Scientist: The target is a bacterial carboxymuconolactone decarboxylase-like domain-containing protein: MPRQTAPRALTSVAPKLVELTDDVLFGDVWERTELSPRDRSLVTVTALAALYRTEQLGFHLELALANGLTKEELGEALTHLAFYAGWPSAMTAVAQLKSIAEEPEGPNS

The starting binder is a nanobody, numbered sequentially along its chain: QLQLVESGGGLVQAGGSMRLSCAASRNPHVEVMGWHRQAPGKQRELVAKIILKVILYADSVKGRFTISRDNTKNTVYLQMNSLKVEDTAVYYCAARTFFTSKYYWGQGTQVTVSS

Here is the predicted structure of the unmutated complex.
Amino acid sequence: MPRQTAPRALTSVAPKLVELTDDVLFGDVWERTELSPRDRSLVTVTALAALYRTEQLGFHLELALANGLTKEELGEALTHLAFYAGWPSAMTAVAQLKSIAEEPEGPNS
Amino acid sequence: QLQLVESGGGLVQAGGSMRLSCAASRNPHVEVMGWHRQAPGKQRELVAKIILKVILYADSVKGRFTISRDNTKNTVYLQMNSLKVEDTAVYYCAARTFFTSKYYWGQGTQVTVSS
Repeated sequence: MPRQTAPRALTSVAPKLVELTDDVLFGDVWERTELSPRDRSLVTVTALAALYRTEQLGFHLELALANGLTKEELGEALTHLAFYAGWPSAMTAVAQLKSIAEEPEGPNS
Repeated sequence: QLQLVESGGGLVQAGGSMRLSCAASRNPHVEVMGWHRQAPGKQRELVAKIILKVILYADSVKGRFTISRDNTKNTVYLQMNSLKVEDTAVYYCAARTFFTSKYYWGQGTQVTVSS
């Protein structure tokens, strides 16, 4: 199956970055067994929350849940993070976790 | 603006099969795609979702439903086999991109399973 996980919209501007995202980041690094997908998700979510990368954080919180982290574990991780990366970043990340981990609102009309 | 176009719903007898399709129009490319359903008087529930290589199914449909995605067409499919009356619901396609935390939803397609 083709590995098409990078945002395709960026191909017109940065095709090599899209290729590296698909082939190296997700196709190689995320496939390495030294860390489980669960642990890699925890690292990624923590880094994105700490750096206030909220646009990418949502995708990775969702992936973290799919990789076996629970809402409770992620909430605890973000609570812990507040003391090292700052309260506003942690609170923003917690709000996104709530939105993603609880049932989505109805159809957007 | 991202729009989701669903097709494939309708009436089917119990034990039968049906395939739903959902295409995401225009760019941006969607990175998470899946199906939810809502039966009358019940809360909407996840049916199946694809994120990266991970596929999730609701327990009630495991072994009977298969989700697949054609990334070149930005389209997700739900193959529904061994349908039961309790599968009767409005089925909604859902999708999300890297650039927003907002889910986009289709208008829904009715699936009715008759005994």

Colleague: All the structures and binding outcomes here are computed, not measured.

Scientist: Does F98I, in CDR3, strengthen the nanobody's binding?

Colleague: No, predicted binding stays about the same, and the starting design remains the incumbent. Isoleucine rests against the target's P7 and F59 just as phenylalanine does, which suggests the aromatic ring is dispensable.

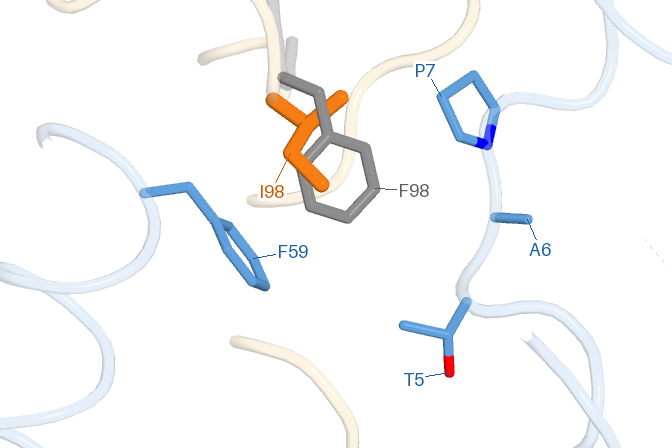
F98I near target T5, A6, P7 and F59, with the old side chain gray, the new one orange and target residues blue. The close-ups each come from a single predicted structure, whose polar contacts are dashed; the description keeps to bonds found in a majority of the models.

Scientist: How does the CDR2 mutant L52M rank against the incumbent?

Colleague: Level in predicted binding, so it isn't kept. Methionine, also hydrophobic but more flexible, touches the same target residues: T5, F26, F59 and L63.

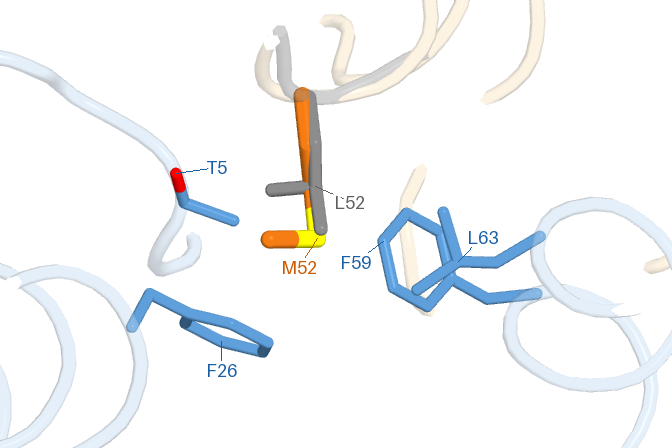
L52M beside target T5, F26, F59 and L63.

Scientist: Does the F98L mutant lose affinity?

Colleague: No, predicted affinity is preserved, and the incumbent stays. Leucine still meets target P7 and F59. Elsewhere, some packing is gained, while binder R96 loses its hydrogen bond to the backbone of target G58.

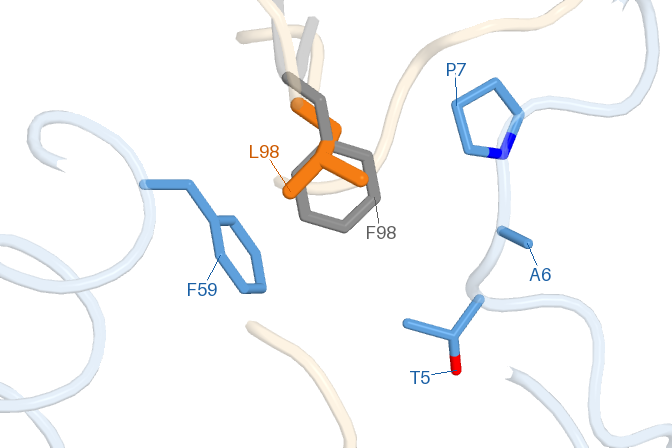
F98L near target T5, A6, P7 and F59.

Scientist: Do V30L, L52M, T97S and F99W together strengthen binding?

Colleague: Yes, predicted binding improves, and this mutant becomes the incumbent. Binder positions 30 in CDR1 and 97 in CDR3 have no stable target contact before or after. M52 keeps target F26, F59 and L63 but loses T5. In CDR3, W99 lies against target P7 and L10, as phenylalanine does. Its larger ring may bury more surface, but the contacts don't explain the gain, and no single edit can take credit.

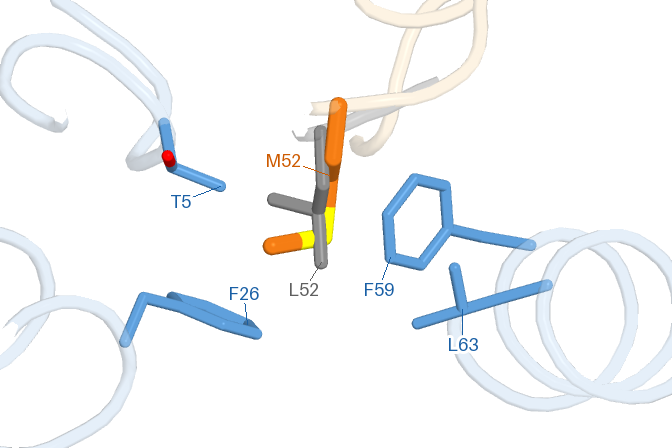
L52M among target T5, F26, F59 and L63.

Scientist: Where does I51T, in CDR2, rank against the incumbent?

Colleague: Far below it in predicted binding. I51 nestles against F59, E62 and L63 on a target helix, whereas the mutant has no reliably modelled binding position. Threonine is smaller and polar, so it probably covers this largely hydrophobic patch poorly.

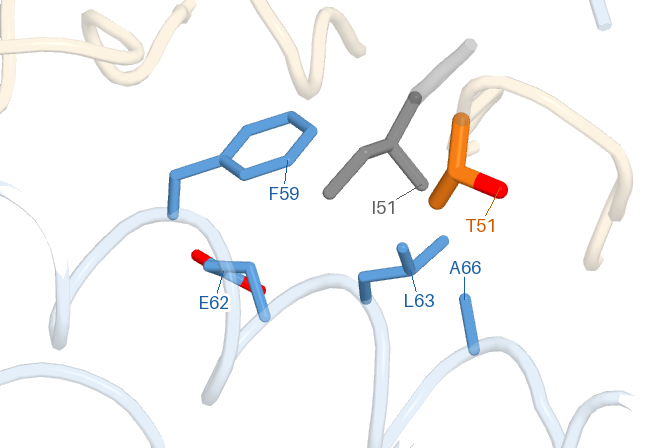
I51T facing target F59, E62, L63 and A66.

Scientist: Does the mutant with V32G, R96S and W99R lose affinity?

Colleague: Yes, the predicted loss is large. In the incumbent, CDR1's V32 and CDR3's R96 both touch target F59 and E62, and R96 adds a salt bridge to E62 and its hydrogen bond to G58. The edits strip away those side chains and put a charge where W99 meets hydrophobic target residues. Any could be responsible, and the new arrangement is uncertain.

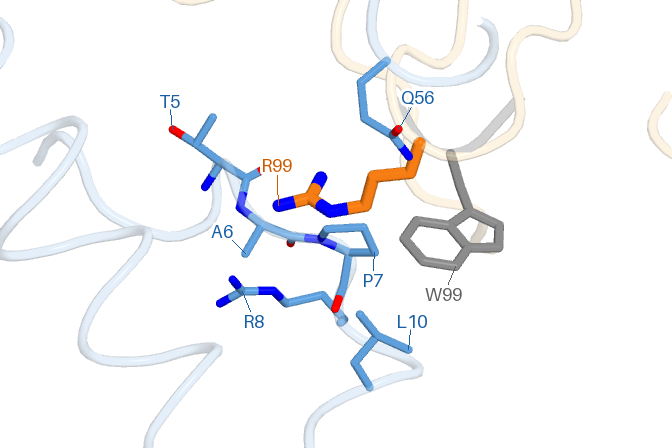
W99R, overlaid on the earlier design's pose, near target T5, P7, L10 and Q56.

Scientist: Does R96H alone strengthen binding?

Colleague: No, predicted binding gets far weaker, with no dependable placement on the target. Histidine is shorter than arginine and mostly neutral, so it probably cannot both pair with target E62 and reach the G58 backbone.

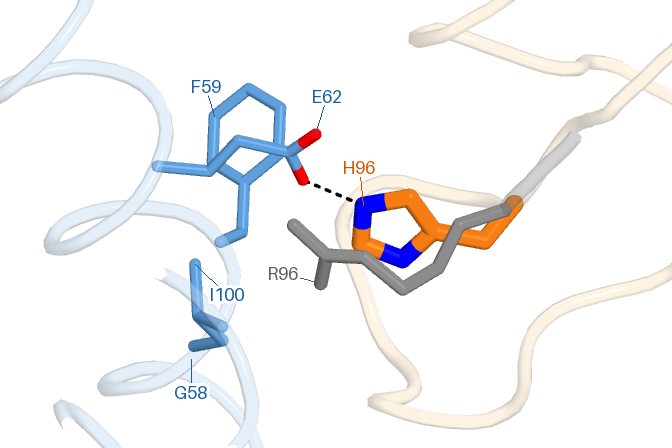
R96H beside target G58, F59, E62 and I100.

Scientist: How does the mutant with V32W, I51N and R96K rank?

Colleague: Far below the incumbent in the predictions, with contacts too uncertain to read. All three original side chains meet target F59 and E62. Tryptophan may crowd that patch, asparagine adds polarity, and lysine keeps the charge without arginine's broad hydrogen-bonding head. Their effects can't be separated.

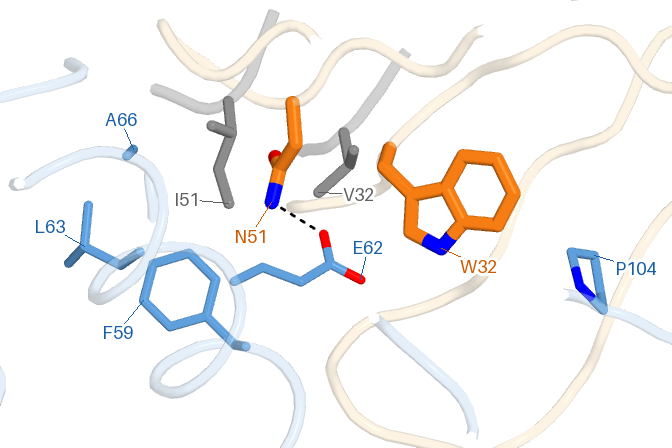
I51N and V32W near target F59, E62, L63, A66 and P104.

Scientist: Does the I51P mutant lose affinity?

Colleague: Yes, predicted affinity falls. The nanobody shifts, and proline touches target A66 instead of F59, E62 and L63. Binder E31 loses target F59, and binder F98 trades target P7 for T21. Isoleucine seems to help hold the whole interface in register.

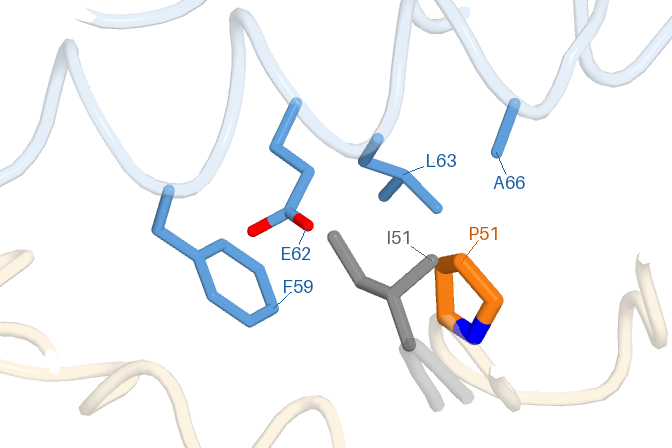
I51P beside target F59, E62, L63 and A66.

Scientist: Do I51Y, V54D and R96T strengthen binding?

Colleague: No, binding is predicted to be much weaker, and no convincing complex emerges. Tyrosine may be too bulky for isoleucine's place, aspartate puts a charge where CDR2's V54 touches target A66, and threonine cannot form the salt bridge to target E62.

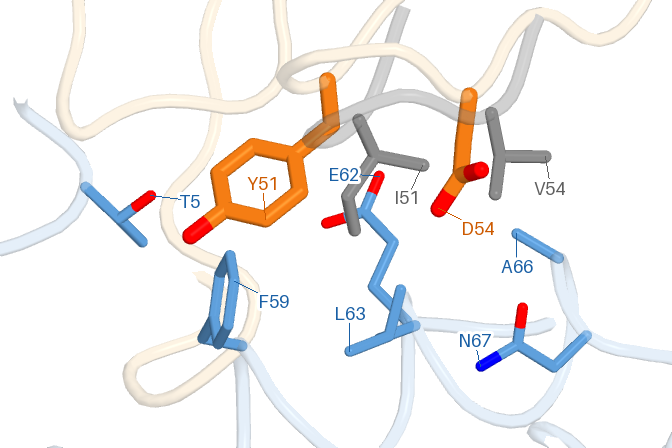
I51Y and V54D, overlaid on the earlier design's pose, near target F59, E62, L63 and A66.

Scientist: Where does the mutant with H29D, E31I, R96L and S101R rank?

Colleague: Below the incumbent in predicted binding. In CDR1, D29 exchanges packing against target Q4 and R8 for a P7 contact and a hydrogen bond to R8's backbone, while I31 keeps target F59. In CDR3, R101 gains a hydrogen bond to target E55's backbone. But L96 only grazes target E62, and losing arginine's bonds plausibly outweighs those gains.

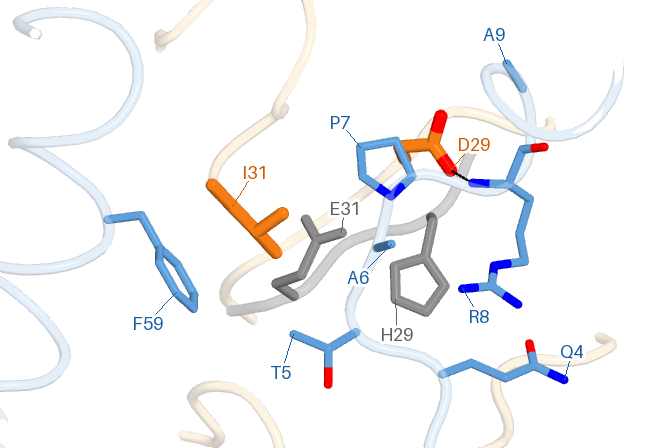
H29D and E31I near target Q4, P7, R8 and F59.

Scientist: Does combining E31T, I51W, R96Y and F98A cost affinity?

Colleague: Yes, predicted affinity drops sharply, and the binding position is unresolved. All four original residues touch target F59, so resizing them together may spoil the fit around its ring. The charge at binder position 96 also disappears.

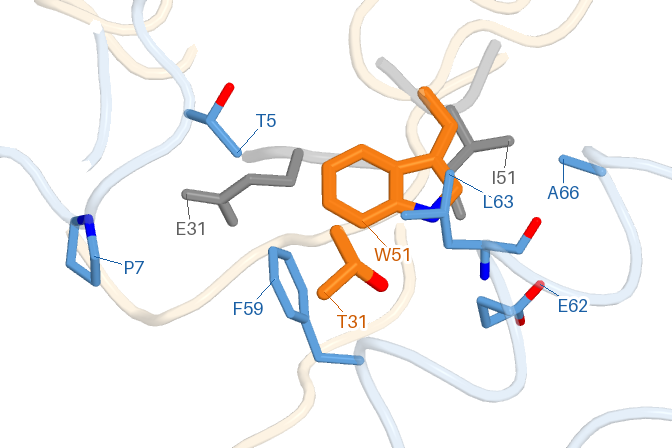
I51W and E31T near target T5, P7, F59, E62 and L63.

Scientist: Do I51P, L56I, R96G and W99L strengthen binding?

Colleague: No, predicted binding is far weaker, without a trustworthy docking arrangement. I51P is already unfavorable alone, and glycine removes R96's salt bridge. L56I, in CDR2 beside target A66, and W99L, beside target P7 and L10, stay hydrophobic, but their own effects are unknown.

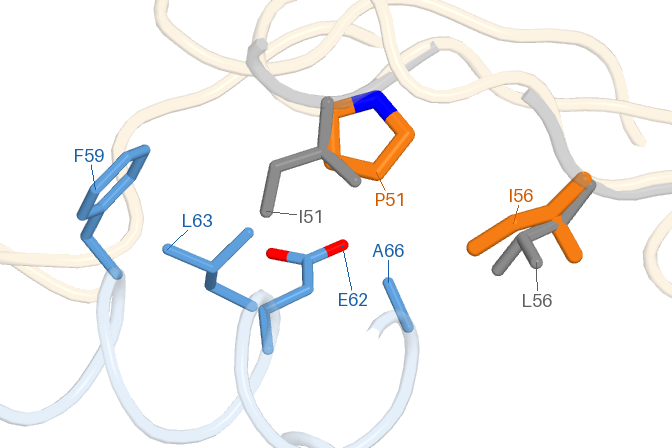
I51P and L56I, overlaid on the earlier design's pose, near target F59, E62, L63 and A66.

Scientist: How does the mutant with I51E, K53S, V54W and S101R rank?

Colleague: Far below the incumbent in predicted binding, and it can't be placed with confidence. Glutamate at 51 may repel target E62, and serine removes binder K53's salt bridge to target E31. Tryptophan adds bulk beside target A66, while arginine replaces a serine that only brushes target Q96. Keeping binder R96 is evidently not enough.

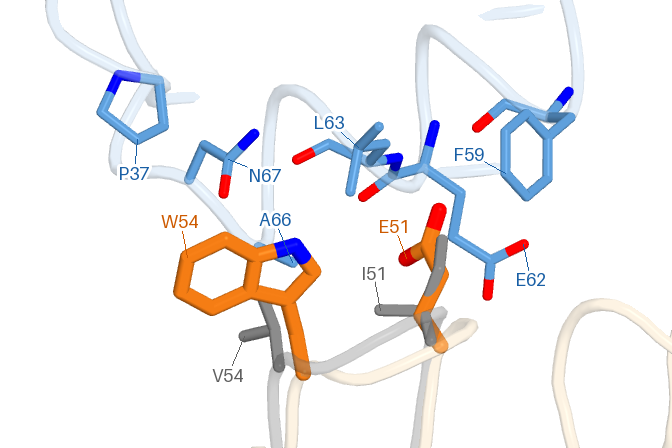
V54W and I51E, overlaid on the earlier design's pose, near target F59, E62, L63 and A66.

Scientist: Does the F98P mutant lose affinity?

Colleague: No, it gains a great deal of predicted affinity and becomes the incumbent. Proline keeps target F59 but gives up P7 and Q56. Meanwhile, binder W99 now touches target T5 and hydrogen-bonds to its backbone, and binder R96 settles against target G58. Since isoleucine and leucine make little difference here in the starting design, proline's constrained backbone may be shaping CDR3 to position its neighbors better.

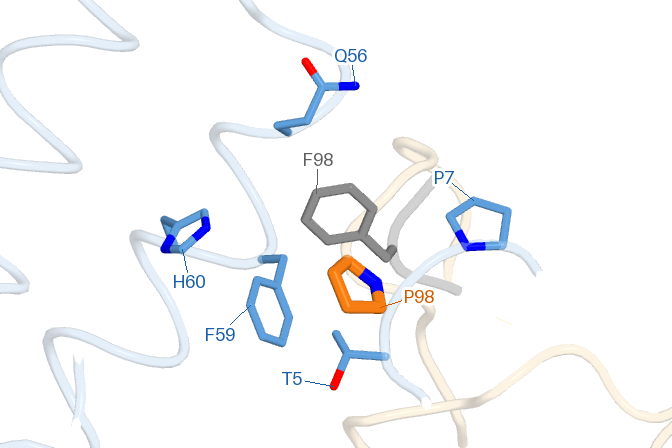
F98P near target T5, P7, Q56, F59 and H60.

Scientist: Do E31R, L56V and T100E strengthen binding?

Colleague: Yes, predicted binding is stronger, and all three edits are carried forward. R31 keeps glutamate's contacts with target T5 and F59, including the T5 hydrogen bond, but replaces a salt bridge to target R3 with packing between like charges. Arginines can stack, which may offset the repulsion. V56 retreats from target A66, and CDR3's position 100 only skims target E55 either way. These contacts don't clearly explain the gain or single out an edit.

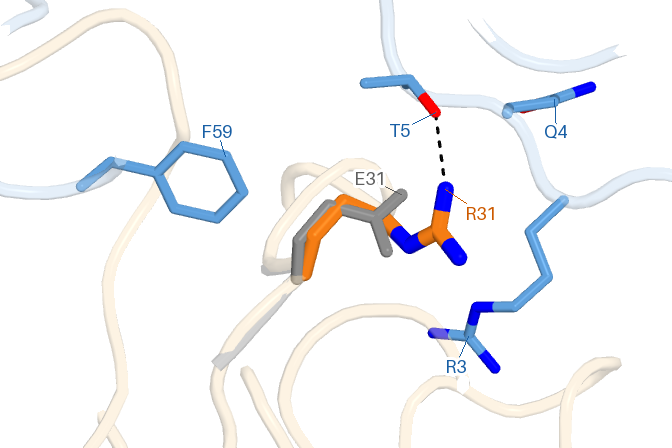
E31R beside target R3, Q4, T5 and F59.

Scientist: Where does the mutant with K49R, I51L and Y103L rank?

Colleague: Far below the incumbent in predicted binding. In CDR2, R49 preserves the salt bridge to target E62, but L51 trades target F59 for A66. In CDR3, L103 loses tyrosine's hydrogen bond to target E62, and R96 loses its bond to target G58. Exact shape and hydrogen bonding probably matter, though no edit is isolated.

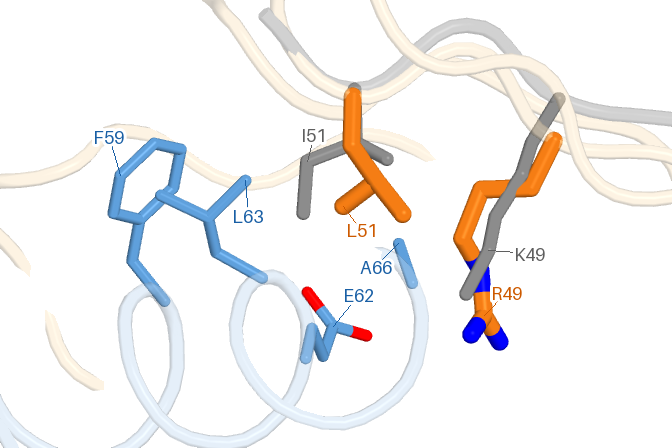
I51L and K49R facing target F59, E62, L63 and A66.

Scientist: Which design is best overall?

Colleague: The one carrying V30L, E31R, L52M, L56V, T97S, F98P, F99W and T100E, predicted to bind far better than the start: QLQLVESGGGLVQAGGSMRLSCAASRNPHLRVMGWHRQAPGKQRELVAKIIMKVIVYADSVKGRFTISRDNTKNTVYLQMNSLKVEDTAVYYCAARSPWESKYYWGQGTQVTVSS

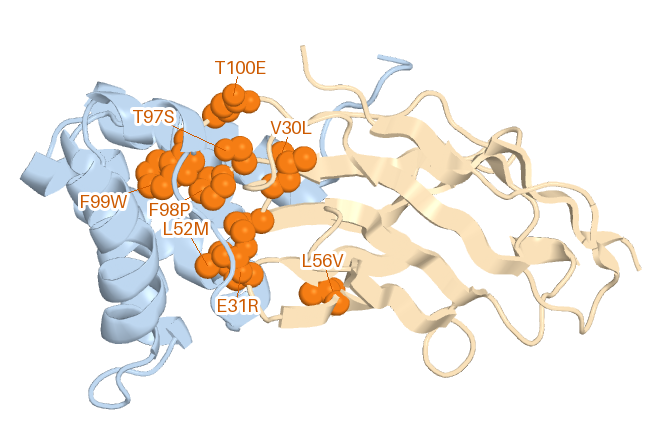
The final complex, with the target pale blue, the binder pale orange and side chains that differ from the start as orange spheres.

Scientist: What does this target want from a binder?

Colleague: The predictions favor hydrophobic cover around target F59 and L63, supplied by binder V32, I51, M52 and P98, and polar partners for target E62: salt bridges from K49 and R96 and a hydrogen bond from Y103. Single edits most clearly support isoleucine at 51, arginine at 96 and proline at 98, while 52 accepts leucine or methionine. Beside that proline, W99 spreads across target T5, A6, P7, T21, F26 and Q56.

Avoid replacing I51 or R96: every mutant altering either has weaker predicted binding, including combinations with seemingly conservative leucine or lysine.